# Nanobody substitutions against a bacterial cysteine methyltransferase

Target, a bacterial cysteine methyltransferase: MTDAALDVDEAVFDAVDRIPPGRVSTYGAIGRLVGVGPRRVARALSRGGGAVAWYRVVRADGTAAEPVRARQMELLATEGVPVRNGRVDLAAVGWSG

Starting nanobody (numbered sequentially, not by an antibody scheme): EVQLLESGGGEVQPGGSLRLSCAASGFTFSGATLHWYRQAPGKQREWVSTITRKGITWYAESVKGRFTISRDNAKNTLYLQMSSLRAEDTAVYYCARPFRWSEYPAVWGQGTLVTVKP

Predicted structure:
């Protein structure tokens, strides 16, 4: 793993750390903050699972990636985020920086 | 194996103070965001506070200004300083780290009971 790859992962983690509890961002929005595409954000969060509140990052349509959808939505609910049929209302609680 | 051990709970009068501790092992403590949750009898577990890897803190509105989260990375210990305690703060308090992407089930500590007397 190169220093550049570690820097991108760290930048993604720092961006996710800034998401207020009760708010939700998307892989694309985090990617725009960091300067990478959404798949790179997802890879960073996958590698750093447990380090940051990854569950505050959802897909652009407000849904969670499988296989963690149910668990992710439960965690969001503990923070007061409304969830319906596995979907977050990004117009109500979206955060982009 | 990840282990989280809460302590410091007890009975206290309204307006009183307590400090909760969470001793952690089995993961890189300094590299993880950490949370406090609480669960009152018959209610769902609710988020209380978060401290990020780099020290950004967040609080539920119901505890803001009364509770302070902190961490000591040298001791692998998370703290919750509670003051101006109210009856509604009565709950079992839990510390946690975020689930890993693929982790199942959630890793919760045993909790520590805080009782604020009526």
């Amino acid at each position: 793993m190169t220093d550049a790859a570690l820097d991108v992962d760290e930048a993604v983690f720092d961006a996710v750390d800034r998401i207020p509890p009760g708010r939700v961002s998307t892989y694309g929005a985090i990617g725009r903050l960091v300067g990478v595409g959404p798949r790179r954000v997802a890879r960073a969060l996958s590698r750093g699972g447990g380090a940051v509140a990854w569950y505050r990052v959802v897909r652009a349509d407000g849904t969670a990636a499988e296989p963690v959808r149910a668990r992710q939505m439960e965690l969001l609910a503990t923070e007061g985020v409304p969830v319906r049929n596995g979907r977050v209302d990004l117009a109500a609680v979206g955060w982009s920086g | 194996e990840v282990q989280l051990l809460e302590s410091g709970g007890g009975e206290v009068q309204p307006g009183g103070s307590l400090r909760l501790s969470c001793a952690a092992s089995g993961f890189t403590f300094s590299g993880a965001t950490l949370h406090w949750y609480r669960q009152a009898p018959g209610k769902q577990r609710e988020w209380v506070s978060t401290i990020t890897r780099k020290g950004i803190t967040w609080y539920a509105e119901s505890v803001k200004g009364r509770f302070t989260i902190s961490r000591d990375n040298a001791k692998n210990t998370l703290y919750l300083q509670m003051s101006s305690l109210r009856a509604e703060d009565t709950a079992v308090y839990y510390c946690a780290r975020p689930f890993r992407w693929s982790e199942y089930p959630a890793v919760w500590g045993q909790g520590t009971l805080v009782t604020v007397k009526p």

All structures were generated by modelling, and all effects on binding were predicted from them rather than measured.

## Trial 1: T52S

In the binder's CDR2, T52 rested against target D17. T52S made for a much worse predicted binder than the starting design, which remained the current lead. The variant could not be placed reliably, suggesting that threonine's methyl group supported the packing or the loop's shape.

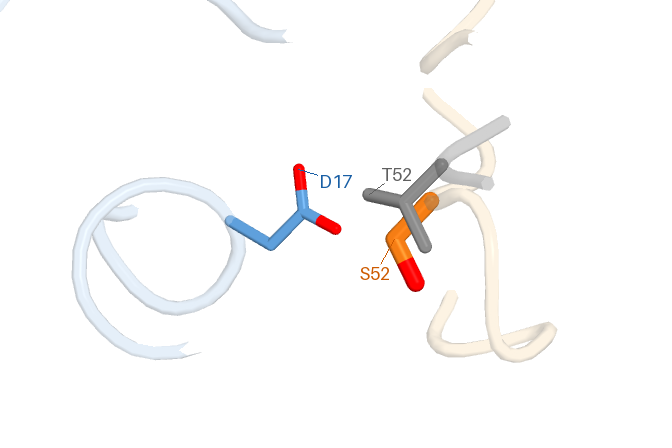
T52S near target D17, with the old side chain gray, the new one orange and target residues blue. Only one of the repeated predictions is pictured each time, with dashes for its possible hydrogen bonds; the text follows the consensus of the predictions, so the two can differ.

## Trial 2: H35L and W101L

Binder H35 (CDR1) grazed target Y55 and R56, while binder W101 (CDR3) lay against target S46 and W54. Placed in the current lead, H35L and W101L shifted predicted binding sharply for the worse. No dependable complex emerged. Losing either ring could have been responsible.

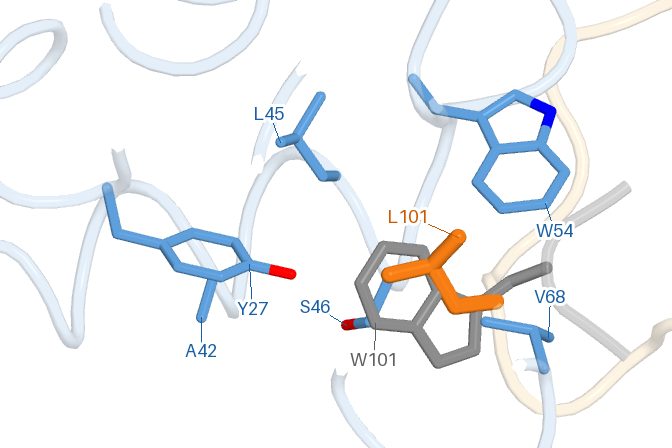
W101L, with target residues including S46, W54 and V68.

## Trial 3: R53W and K54G

In CDR2, binder R53 formed salt bridges with target E10, D14 and D17 and leaned on F13. Binder K54 also paired with target E10 and D14. Predicted binding by the R53W/K54G variant trailed far behind that of the current lead. Its placement was uncertain, probably because the loop had lost the positive charges that complemented this acidic helix.

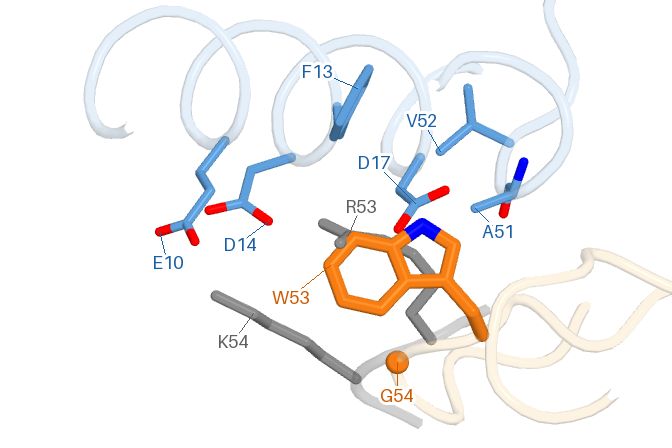
R53W and K54G beside target E10, F13, D14 and D17.

## Trial 4: K54F

K54F replaced the binder lysine that paired with target E10 and D14, leaving binder R53 intact. It made for a far weaker predicted binder, with no well-defined binding mode. A bulky, uncharged ring apparently suited these carboxylates poorly, even with the neighbouring arginine present.

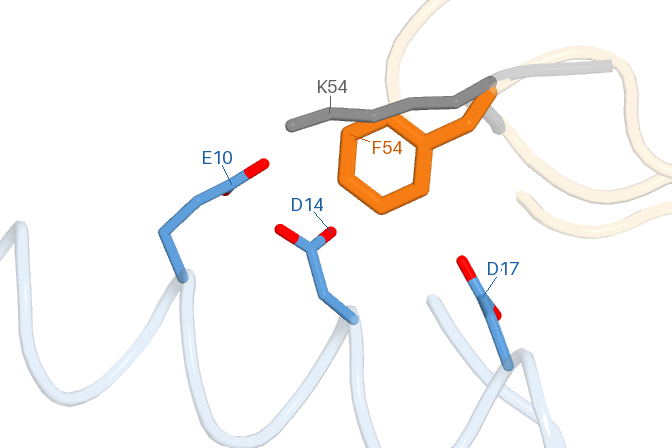
K54F laid onto the earlier design's pose, near target E10, D14 and D17.

## Trial 5: A32Y and R100H

Binder A32 (CDR1) brushed target G50 and A51, and binder R100 (CDR3) skimmed target G49, G50, W54 and R71. Together, A32Y and R100H shifted predicted binding favorably, and both were carried forward.

Binder Y32 packed against target G50 and A51, while binder H100 made only light contact with target S46, G50, W54 and R71. Fuller coverage of the target loop may have helped, as might removing a positive charge near target R71, but neither substitution was tested alone.

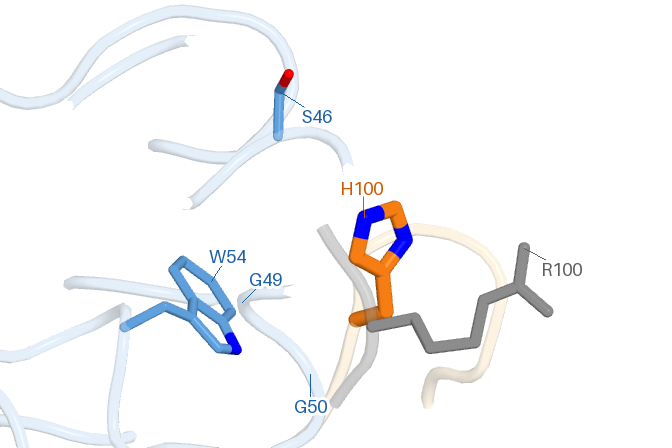
R100H among target S46, G49, G50 and W54.

## Trial 6: R53Y and P98S

Binder R53 bridged to target E10, D14 and D17 and lay against F13 and V52. In CDR3, binder P98 sat on target V52 and A53. Computed binding by the R53Y/P98S variant fell far short of the current lead's. The model found no convincing arrangement. Tyrosine could not supply arginine's salt bridges, and replacing proline may also have loosened CDR3.

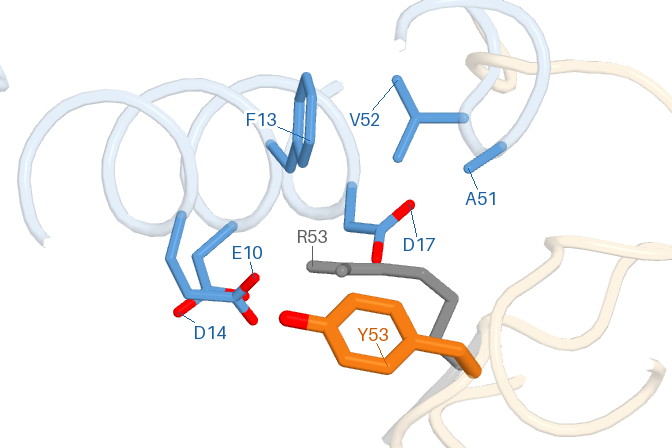
R53Y laid onto the earlier design's pose, beside target E10, F13, D14 and D17.

## Trial 7: F99D and P105G

In CDR3, binder F99 had a backbone hydrogen bond to target W54 and rested on R71, whereas binder P105 had no lasting target contact. F99D with P105G made for a better predicted binder, which became the current lead.

Binder D99 only grazed target G49, G50 and W54, and binder G105 brushed target W54, R71 and L75. Binder P98 now made a backbone bond to target W54 and gave up its packing against V52 and A53. Binder W101 lost its packing against target V68. The loop may have settled more comfortably, through glycine's flexibility, aspartate's charge near target R71, or both.

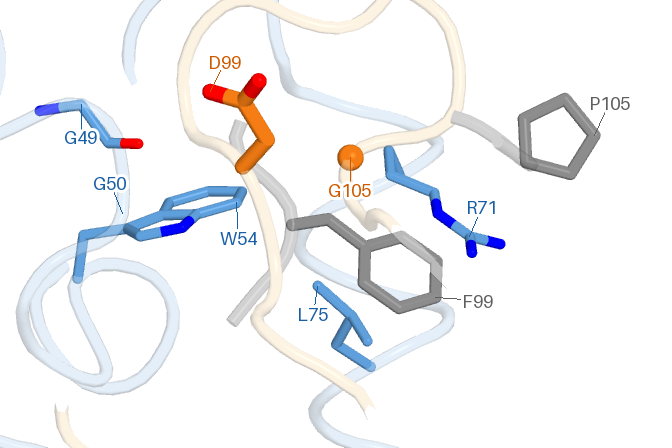
F99D and P105G with target G49, G50, W54, R71 and L75.

## Trial 8: Y32N and H35D

Binder Y32 covered target G50 and A51, and binder H35 lightly touched target A53, Y55 and R56. Introducing Y32N and H35D caused a large unfavorable shift in modelled binding.

The nanobody sat differently. Its N32 had no persistent contact, while its D35 met target G49 and hydrogen-bonded to the G50 backbone. These new contacts apparently did not compensate for leaving the earlier arrangement.

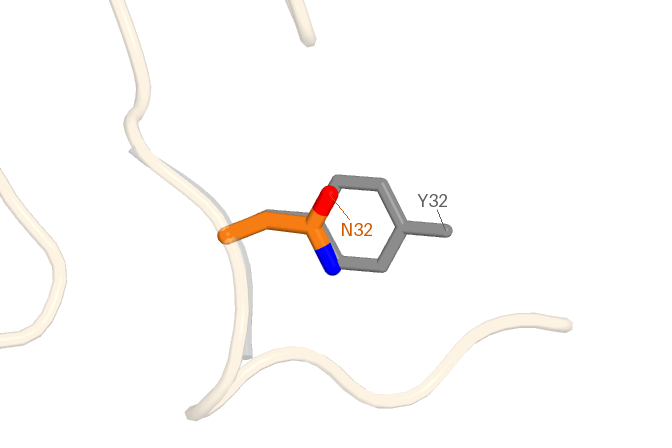
Y32N, with the old binder laid onto the new pose and no target residue close enough to draw.

## Trial 9: Y32D and D99A

Binder Y32 lay against target G50 and A51, while binder D99 skimmed target G49, G50 and W54. Predicted binding by the Y32D/D99A variant lagged far behind that of the current lead.

Binder D32 packed only against target G50, and the backbone bond to target W54 passed from binder P98 to A99. Binder T33 gained hydrogen bonds to the backbone of target G50 and A51 but lost its bond to D17. Binder R53 gained packing against target A51, while binder W47 lost it against target T78. The cost may have come from this wider rearrangement, which could not be assigned to either substitution.

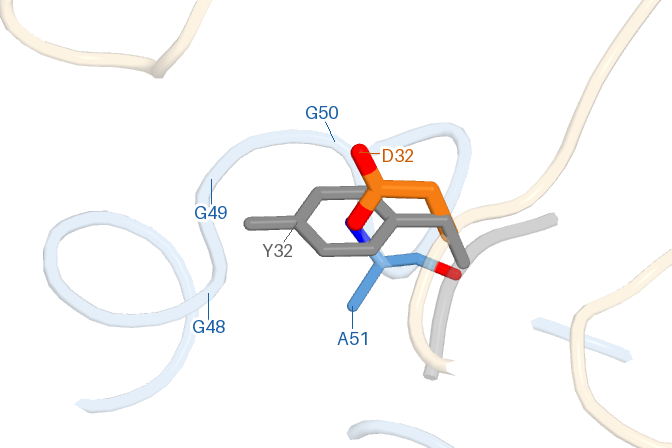
Y32D beside target G48, G49, G50 and A51.

## Trial 10: T52H

T52H put an imidazole where binder T52 met target D17. It made for a much poorer predicted binder, without a trustworthy docked structure. Since the smaller serine had also fared badly, the site seemed to favor threonine's compact, branched shape.

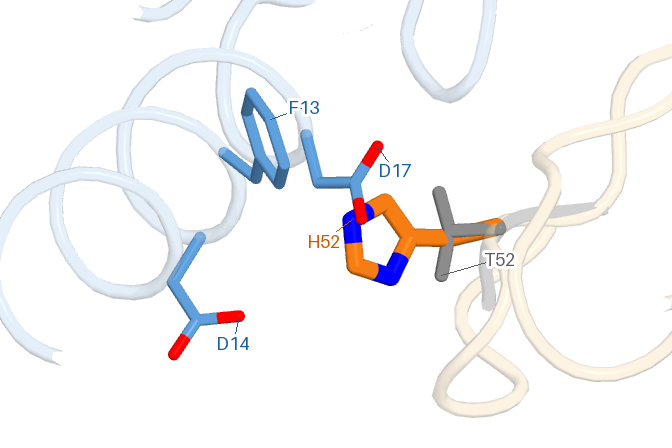
T52H laid onto the earlier design's pose, near target F13, D14 and D17.

## Trial 11: Y32S

Y32S removed the binder ring that lay on target G50 and A51. In the current lead, it shifted predicted binding favorably and was kept.

Binder S32 only brushed target A51. In CDR3, however, R97 gained packing against target G50, and binder S102 gained a backbone hydrogen bond to target R71. Binder K54 lost its salt bridge to target E10, and binder P98 its packing against target Y55. A small residue may have let CDR3 approach more closely, and tyrosine's packing was evidently dispensable in this background.

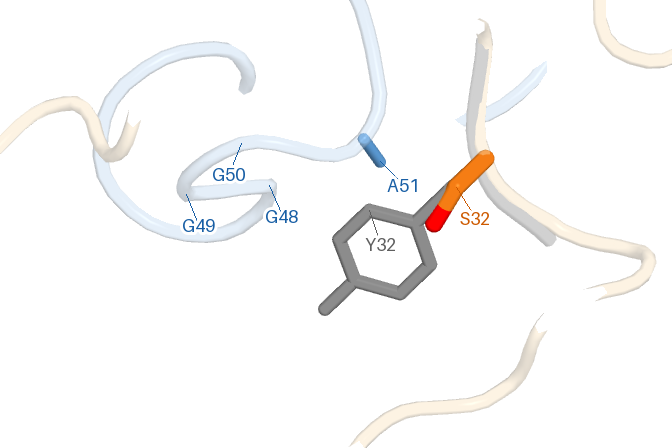
Y32S beside target G48, G49, G50 and A51.

## Trial 12: K54R and G105Q

Binder K54 paired with target D14, while binder G105 now had no stable contact. Computed binding by the K54R/G105Q variant trailed the current lead's by a wide margin.

Binder R54 merely grazed target E10, and binder Q105 found no steady partner. Binder R53 lost its packing against target V52, and binder S102 its bond to target R71. Keeping the positive charge did not preserve the salt bridge, although losing glycine's flexibility could also have explained the decline.

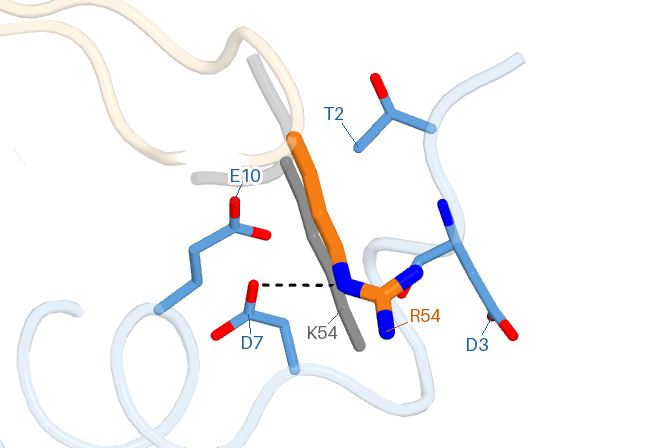
K54R, with the old binder laid onto the new pose, near target T2, D3, D7 and E10.

## Trial 13: H35Y

Binder H35 lay just within reach of target A53, Y55 and R56. H35Y made for a far worse predicted binder. No reliable orientation was found, perhaps because the larger ring crowded the site. The leucine and aspartate variants, each carrying another substitution, were also consistent with a preference for histidine.

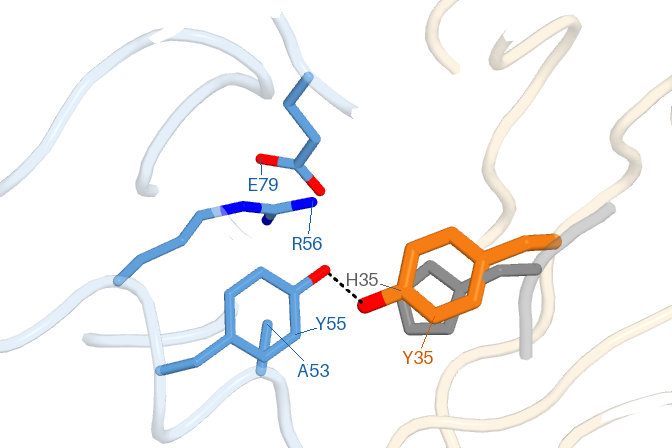
H35Y with target A53, Y55, R56 and E79.

## Trial 14: R53N

Binder R53 still paired with target E10, D14 and D17 and rested against F13 and V52. On its own, R53N shifted expected binding steeply downward. The complex was poorly defined, most likely because asparagine lacked both the charge and the reach to engage the acidic helix.

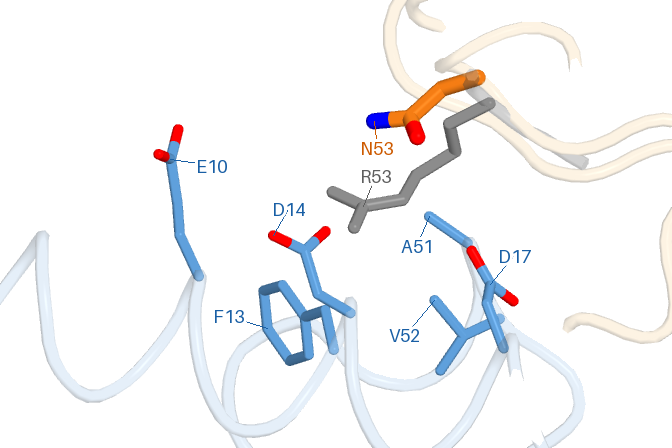
R53N facing target E10, F13, D14, D17 and V52.

## Trial 15: G31W and W101Y

Binder G31 (CDR1) skimmed target A51, and binder W101 by now only brushed target S46. Predicted binding by the G31W/W101Y variant trailed that of the current lead.

Despite its bulk, binder W31 only grazed target E10 and A51. Binder Y101 had no sustained contact, and binder R53 lost its packing against target V52. These losses may have accounted for the decline, but each substitution's share was unclear.

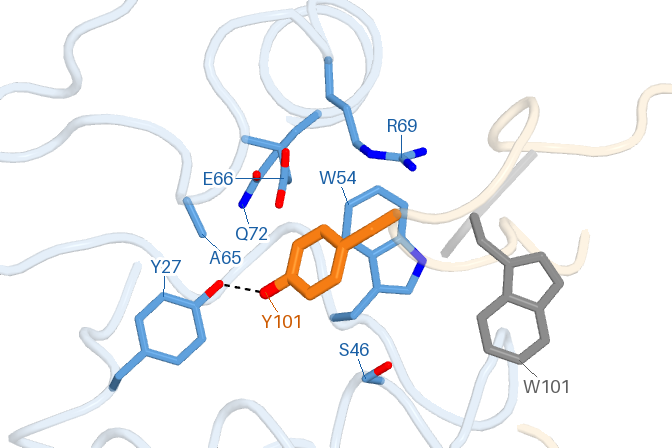
W101Y, with target residues including Y27, S46 and W54.

## Trial 16: R53W and R97Q

Binder R53 engaged target E10, F13, D14, D17 and V52, while binder R97 lay against target G50. R53W with R97Q made for a much weaker predicted binder. No credible placement emerged. Loss of the arginine salt bridges at binder position 53 was again a likely cause, leaving the effect of R97Q unknown.

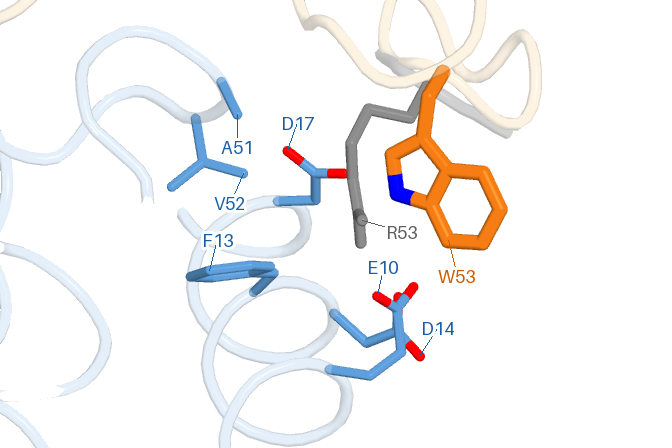
R53W laid onto the earlier design's pose, beside target E10, F13, D14 and D17.

## Trial 17: G31M and D99T

Binder G31 lightly touched target A51, and binder D99 by this stage had a backbone hydrogen bond to target R71. Adding G31M and D99T to the current lead shifted predicted binding strongly for the worse.

Binder M31 still only grazed target A51. Binder T99 made its backbone bond to target W54 instead, and binder S102 lost its bond to target R71. Phenylalanine and alanine at position 99 had bonded the same way, hinting that aspartate favored a different loop arrangement, though it was never tested in isolation.

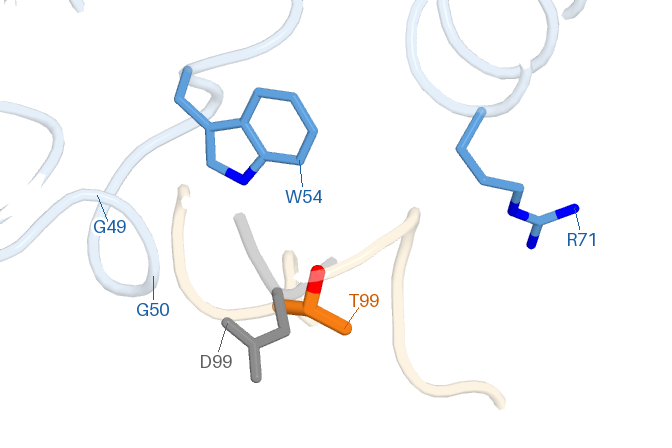
D99T with target G49, G50, W54 and R71.

## Final design: A32S, F99D, R100H and P105G

The best design came from trial 11 and was predicted to bind far better than the start, with a confidently modelled interface.

Final sequence: EVQLLESGGGEVQPGGSLRLSCAASGFTFSGSTLHWYRQAPGKQREWVSTITRKGITWYAESVKGRFTISRDNAKNTLYLQMSSLRAEDTAVYYCARPDHWSEYGAVWGQGTLVTVKP

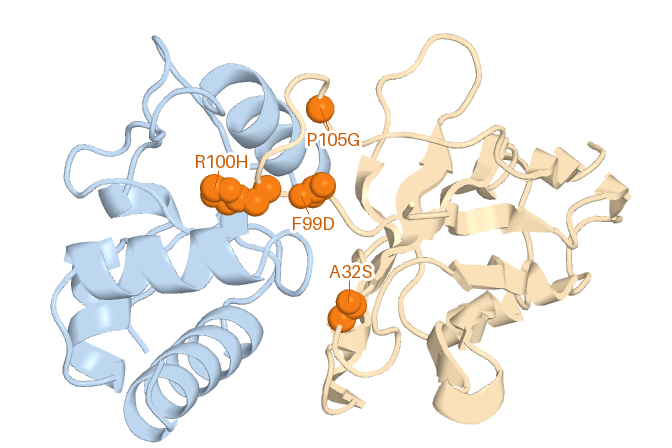
The whole final complex, with the target pale blue, the binder pale orange and side chains that differ from the start as orange spheres.

## What the target wants from a binder

The predictions favored a positively charged CDR2 against the target's acidic helix: binder R53 reaching target E10, D14 and D17, and binder K54 pairing with target D14. Compact threonines completed this patch, with binder T52 packing against target D17 and binder T33 hydrogen-bonding to it. The binder's aromatic Y37, W47 and W58 together covered target P20, P21, T78 and E79, although these aromatics and binder T33 were never varied.

In CDR3, the predictions favored D99, H100 and a flexible G105, all introduced in paired substitutions, alongside a small S32 in CDR1. This combination placed backbone hydrogen bonds between binder P98 and target W54, and from binder D99 and S102 to target R71. Binder R97 rested on target G50, and binder H100 on target G49 and W54.

The clearest changes to avoid in the binder were neutral residues at 53 or 54, serine or histidine at 52, and tyrosine at 35. On weaker evidence from paired substitutions, the predictions also disfavored bulk at 31, arginine at 54, and replacing D99, W101 or G105.